The surface this binder covers on its target, a Tol-pal system-associated acyl-CoA thioesterase from Alphaproteobacteria, consists of largely nonpolar loops bordered by strand and helix. The binder is a nanobody (VHH), numbered sequentially along its chain rather than by an antibody scheme. All structures and changes in binding described here are computed, not measured.

Target sequence: MSDKKIFKHTIRVYIEDTDAAGIVYHPNHIKFFERARTEMLRECGYTKTRLEEEEKLLFVIKTITVDYKAPAFMDDHLEVRTILDDHKPTRFYFSQEIYCSQTLIASAKMTIVCVNKAYRPASLPQSLINKLTGF

Starting binder, the first lead: QVQLVESGGGLVQPGGSLRLSCAASGFTFSDYWMYWVRQAPGKGPEWLSHMNQDGSTTKYTDSVKGRFTISRDNAKNTLYLQMNSLKPDDTAVYYCVALGLGTGMTLYWGQGTQVTVSS

Modelled complex:
Amino acid sequence: MSDKKIFKHTIRVYIEDTDAAGIVYHPNHIKFFERARTEMLRECGYTKTRLEEEEKLLFVIKTITVDYKAPAFMDDHLEVRTILDDHKPTRFYFSQEIYCSQTLIASAKMTIVCVNKAYRPASLPQSLINKLTGF
Amino acid sequence: QVQLVESGGGLVQPGGSLRLSCAASGFTFSDYWMYWVRQAPGKGPEWLSHMNQDGSTTKYTDSVKGRFTISRDNAKNTLYLQMNSLKPDDTAVYYCVALGLGTGMTLYWGQGTQVTVSS
């Protein structure tokens, strides 16, 4: 009867993340989501190097849906929140949100597939699943 | 069809003031974040200020903070920029910009109004 874990990761917006109007350009929200997932996996002991070199695994996005709620600007501190919604033997389903203070900037849902180096579906590491679900 | 029409530009002496207006049509104005952006000759666009739907959140770039004031009148579908203590460096075309949000992000730009600060 555990509540789902919320992983939080903070990002400062730099000028390189913005367009001419000083607004975070919409591909960069997706990069922020990816950074947050990368840091979540790192906290679980799964660096990209460990996954690729030791486990021979890659995570790839199958689908992502983003809803843009409000702009973010240069020098903003953003908090990306990540929740594992569900998992299957070879996939994660994540929900992510970006906040600036109390304002919701964007929300997303995505399917992440675990594949081997030949890009065929492969089993998720059980120890990673245990850490993400709190066991 | 989204339309944004700026007005109120002109020639002004240093230290003077101008009030820019942006008349909006073709969308529900009160649902949109609004922006002022300027572009000086030979330079890239510069974000100046923005404001949320009801005006409860505003931000300014450092170079105009304290001198410029953004405001909106949702009943009149109009965005304003009050510009005080104008300097020659403020000479530019000033654009009103609306941000469309949802499954994507779209910027709608007005045609711009010229502001010239010169003796």

Every swap is made in the binder. The starting design has no reliably modelled position on the target.

Problem: What do L101Y and T103S, both in CDR3, do to the starting design?

Solution: They are predicted to weaken binding. An aromatic ring replaces leucine and threonine loses a methyl group, but neither design docks convincingly, so contacts cannot explain the result.

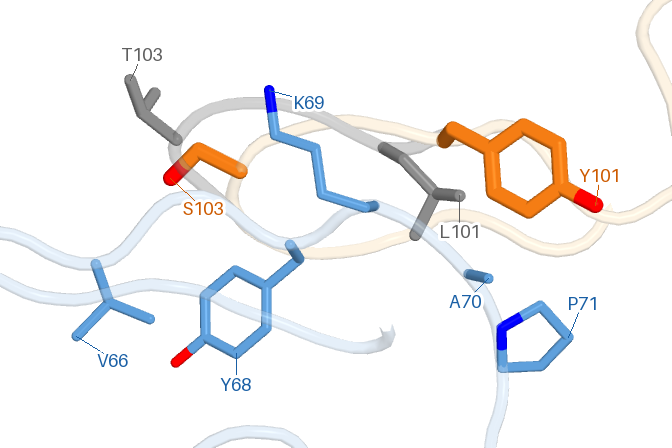
L101Y and T103S beside target V66 and Y68 to P71, with old side chains gray, new ones orange and target residues blue. Dashes in these pictures mark polar contacts in a single prediction; the text follows the consensus of the predictions, so the two can differ.

Problem: How does CDR3 take L99K with G104A?

Solution: The pair is computed to be unfavorable. It adds a charge and restricts a flexible glycine position, but with placement still uncertain, neither effect can be blamed.

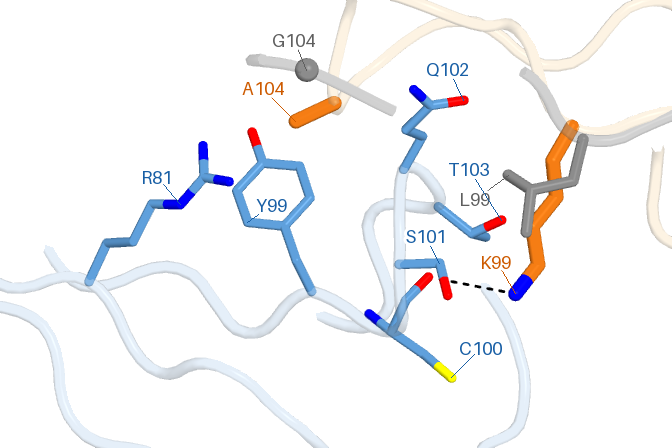
L99K and G104A near target R81 and Y99 to T103, with the old binder overlaid on the new pose.

Problem: What follows from W33P in CDR1 plus L101I and L107I in CDR3?

Solution: Binding is predicted to weaken. Proline removes a broad ring and the isoleucines branch closer to the backbone, though there is no dependable interface against which to judge them.

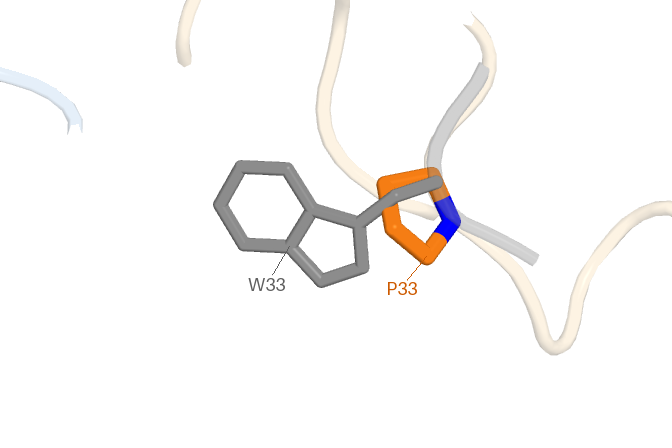
W33P, with the old binder overlaid on the new pose and no target residue close enough to draw.

Problem: What about H50Q in CDR2 with G102Y in CDR3?

Solution: This candidate is computed to be unfavorable. One site loses a ring and the other gains one, and the binder's position remains unresolved.

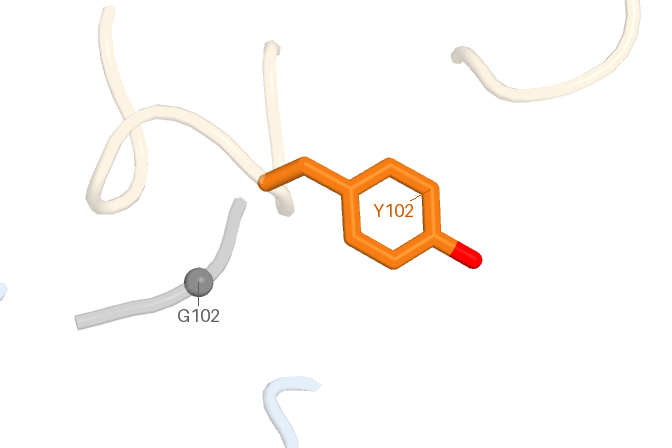
G102Y, with the old binder overlaid on the new pose and no target residue near enough to show.

Problem: How do W33I in CDR1 and L107F in CDR3 fare?

Solution: Together they are predicted to weaken binding. Both sites stay hydrophobic while changing shape, and again there are no trustworthy contacts to give a reason.

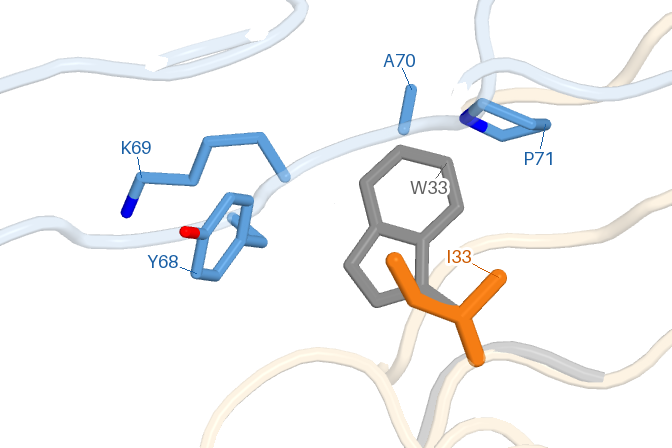
W33I near target Y68 to P71, with the old binder overlaid on the new pose.

Problem: What does L101H do alone?

Solution: It is computed to be unfavorable. Leucine may suit this CDR3 position better than a polar ring, although neither design is placed well enough to show why. The starting design remains the current lead.

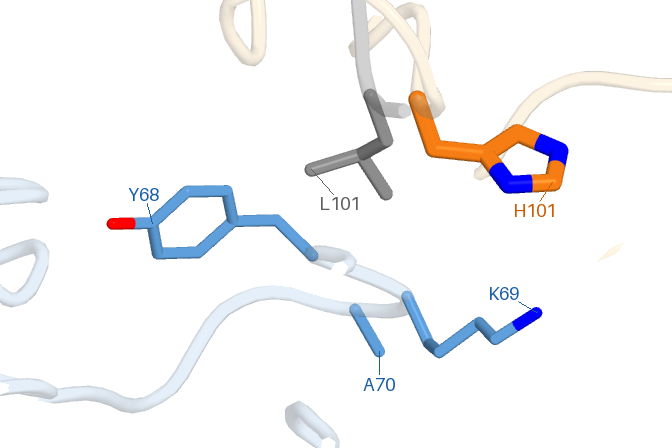
L101H beside target Y68, K69 and A70.

Problem: What happens with T103S and G104T, neighbors in CDR3?

Solution: They are predicted to strengthen binding, and this candidate becomes the current lead. The binder now has a credible placement, with S103 grazing target V66, D67 and Y68, and T104 brushing Y68. Such light contacts hardly explain the gain. Threonine is less flexible than glycine and may steady the loop, but the two swaps cannot be credited separately.

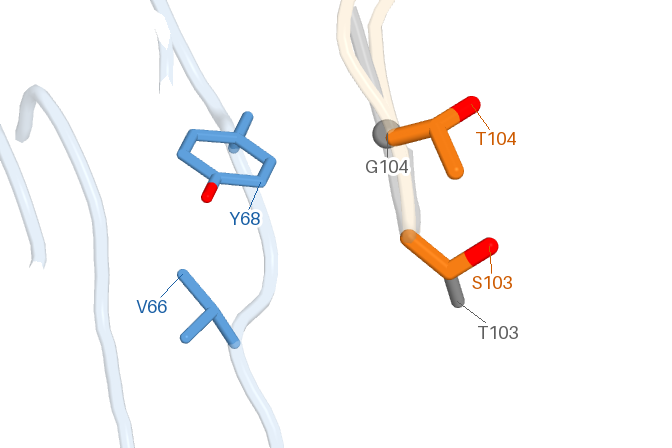
T103S and G104T beside target V66 and Y68.

Problem: How does the current lead respond to K59L in CDR2 and L101R in CDR3?

Solution: Binding is predicted to weaken sharply. In the lead, K59 forms a salt bridge with target D76, and L101 rests against target Y68 and A70. The candidate has no reliable placement. Removing a paired charge and putting a new one on a nonpolar patch could each be costly.

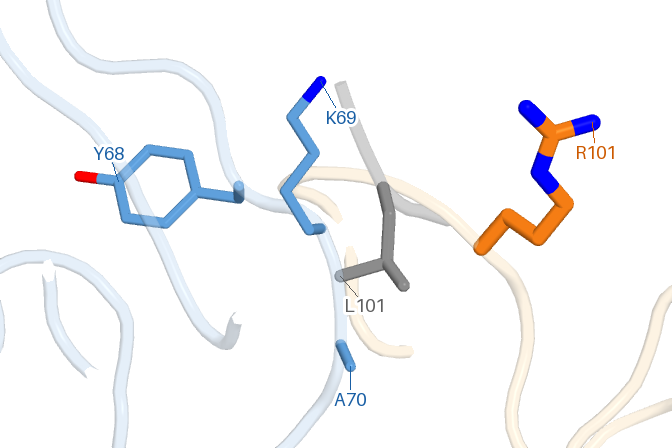
L101R beside target Y68, K69 and A70.

Problem: What is the effect of G102R in CDR3?

Solution: The swap is computed to be unfavorable. G102 makes a backbone-to-backbone hydrogen bond with target Y68, whereas the arginine version no longer docks convincingly. Arginine has the same backbone groups, so the likely difficulty is its bulk or the loss of a conformation that glycine allows.

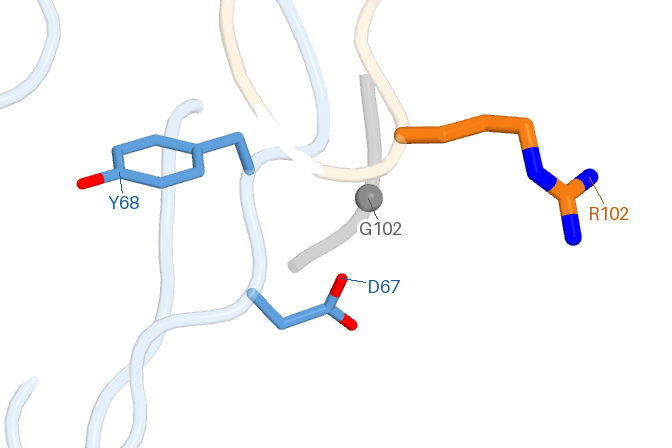
G102R beside target D67 and Y68.

Problem: What comes of Y35V in CDR1 together with G100E and S103T in CDR3?

Solution: The combination is predicted to strengthen binding, and all three swaps enter the current lead. Y35 lies against target I23 and F73, while the smaller V35 only skims A21 and I23. Position 100 has no consistent contact either way, and the restored T103 keeps the light touch on target V66 to Y68. Elsewhere, binder W33 gains target F73 and framework W109 gains target A20. Removing tyrosine's bulk may let the binder settle differently, though no swap is isolated.

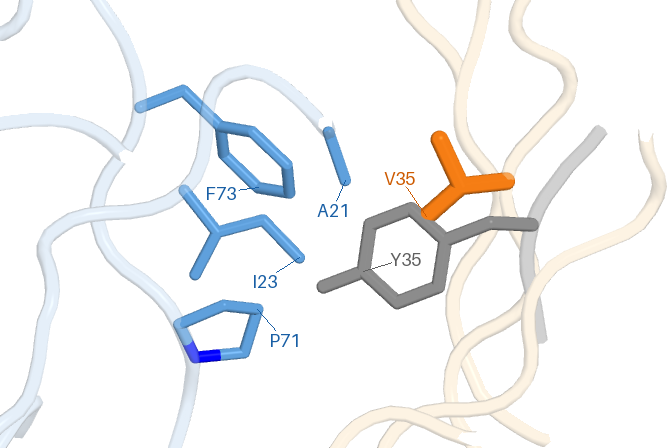
Y35V among target A21, I23, P71 and F73.

Problem: How do V35I in CDR1 and L99F and T104Q in CDR3 compare with the lead?

Solution: They are computed to be strongly unfavorable. In the lead, L99 nestles against target I23 and P71, V35 is just in reach of A21 and I23, and T104 of Y68. With all three enlarged, the placement becomes uncertain, which suggests crowding without locating it.

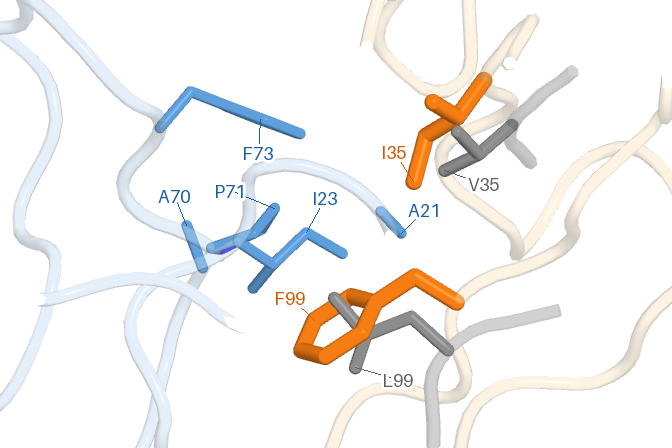
L99F and V35I near target A21, I23, A70, P71 and F73.

Problem: What if V35Y and T104G restore two starting residues, alongside L107F in CDR3?

Solution: A large weakening of binding is predicted. The lead's L107 lightly meets target D19, A21 and I23, close to where V35 sits, and the candidate has no dependable pose. Two new rings may overfill that region, or glycine may loosen CDR3.

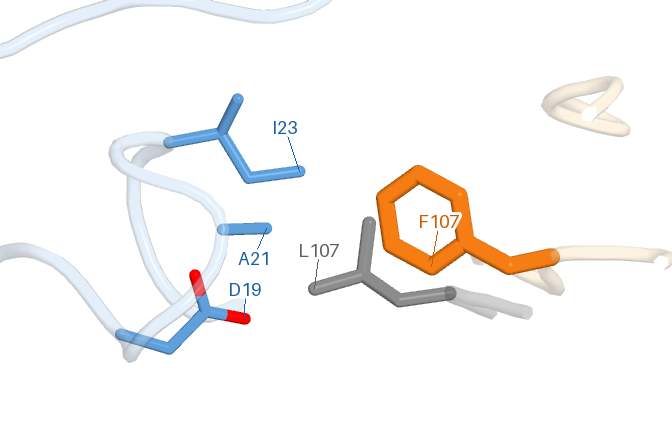
L107F beside target D19, A21 and I23.

Problem: What does T104F do on its own?

Solution: It is predicted to weaken binding. Phenylalanine only brushes target Y68, just as threonine does, so the larger ring finds no extra packing. Contacts do not explain the loss, but threonine may support the loop's shape better.

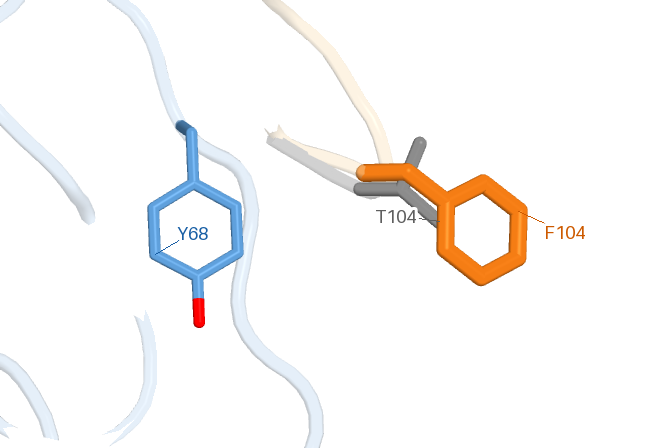
T104F beside target Y68.

Problem: How does CDR3 respond to L101I with T103A?

Solution: The pair is computed to be unfavorable. L101 contacts target Y68 and A70, whereas I101 lies along K69, A70 and P71. A103 gives up threonine's light contacts, and the hydrogen bond between binder G102 and target Y68 disappears. Binder M105 trades target H29 for P71, while V35 and W47 gain target F73. The added packing apparently fails to offset the loosened hold on the strand.

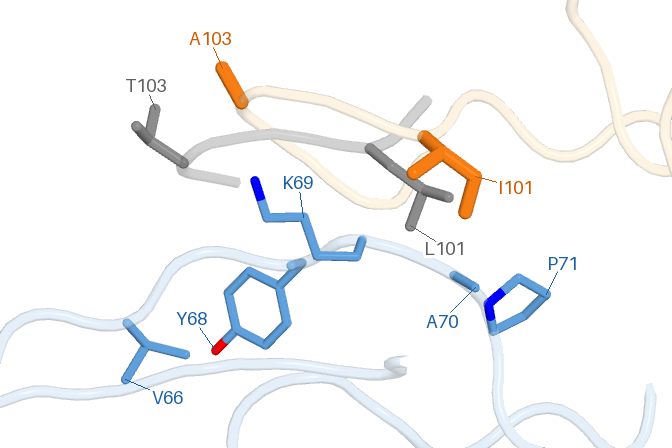
L101I and T103A near target V66 and Y68 to P71.

Problem: What results from W33M in CDR1 with L99H and M105S in CDR3?

Solution: Binding is predicted to weaken greatly. In the lead, W33 covers target A70, P71 and F73, L99 meets I23 and P71, and M105 lies against H26, H29 and Y68. The candidate cannot be placed reliably. Each replacement is smaller or more polar, so lost hydrophobic packing is a plausible shared cause.

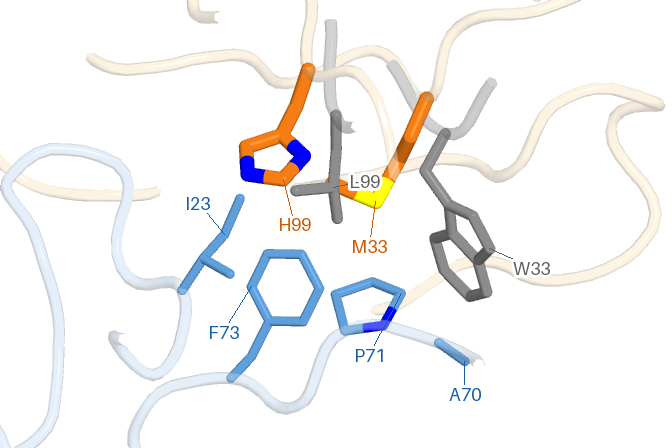
W33M and L99H near target I23, A70, P71 and F73.

Problem: What does H50G do in CDR2?

Solution: It is predicted to strengthen binding and is carried into the current lead. H50 presses against target F73, while glycine makes no lasting contact. Binder V35, W47 and K59 now meet F73, although W33 loses it, W47 loses target A21 and M105 loses target H29. Removing histidine seems to open room for the target's ring among other binder residues. The earlier H50Q retains a sizable side chain and comes with another swap, so it does not test this idea.

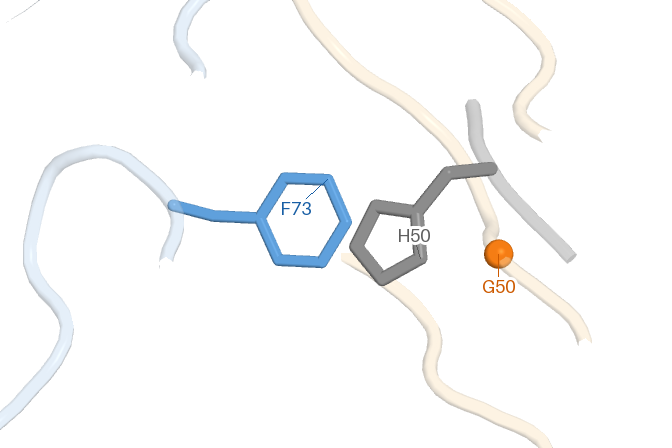
H50G beside target F73.

Problem: How does the current lead take L101I with T103I in CDR3?

Solution: The pair is computed to be highly unfavorable. I101 keeps leucine's contacts with target Y68 and A70 and adds K69. I103 grazes target H26 and Y68, where threonine grazes V66 to Y68. Binder G102 again loses its hydrogen bond to Y68. Isoleucine at 101 may distort the neighboring backbone, but both candidates that stay docked without this bond also replace T103, so the cause remains open.

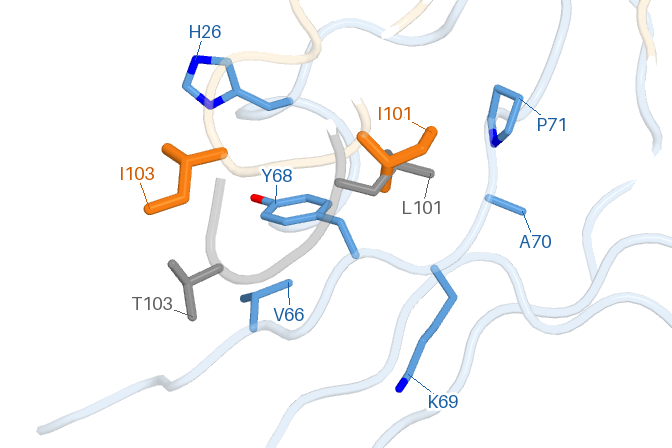
L101I and T103I near target H26, V66 and Y68 to P71.

The best design overall is the H50G candidate, which differs from the start by Y35V, H50G, G100E and G104T. It is predicted to bind far more strongly than the starting design, and its interface is modelled with moderate confidence.

Final sequence: QVQLVESGGGLVQPGGSLRLSCAASGFTFSDYWMVWVRQAPGKGPEWLSGMNQDGSTTKYTDSVKGRFTISRDNAKNTLYLQMNSLKPDDTAVYYCVALELGTTMTLYWGQGTQVTVSS

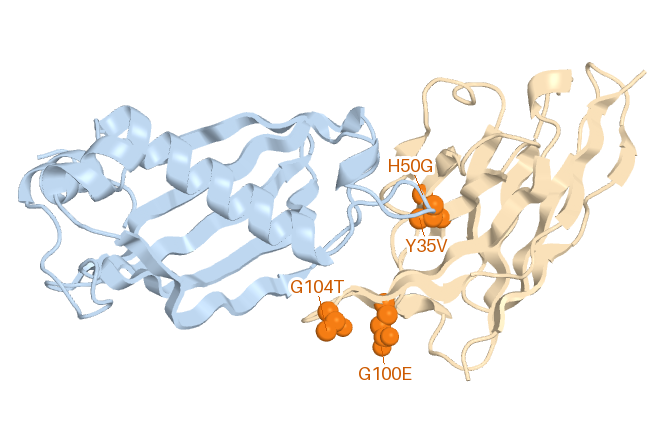
The whole final complex, with the target pale blue, the binder pale orange and side chains that differ from the start as orange spheres.

The predictions favor a binder that covers this target's loops with well-fitted nonpolar side chains. Binder W33 covers target A70 and P71, L99 meets I23 and P71, and M105 lies against H26, Y68 and P71. Framework V37, P45 and W109 between them cover target A20 and A21. Target F73 appears to want room, with glycine at binder position 50 and a compact V35, aromatic W47 and K59 around it. K59 also supplies a positive charge for target D76.

Along the target strand, the predictions favor leucine at binder position 101 against Y68 and A70, glycine at 102 for the backbone hydrogen bond to Y68, and small polar residues, threonines in the best design, at 103 and 104. E100 is tolerated but has no demonstrated role.

They disfavor arginine at 102, phenylalanine at 104 and CDR3 changes that break the bond to Y68. With less certainty, because the swaps come in groups, they also argue against added bulk at 35, 99 and 107, charged or polar replacements for the hydrophobic contacts, and removing the charge at 59.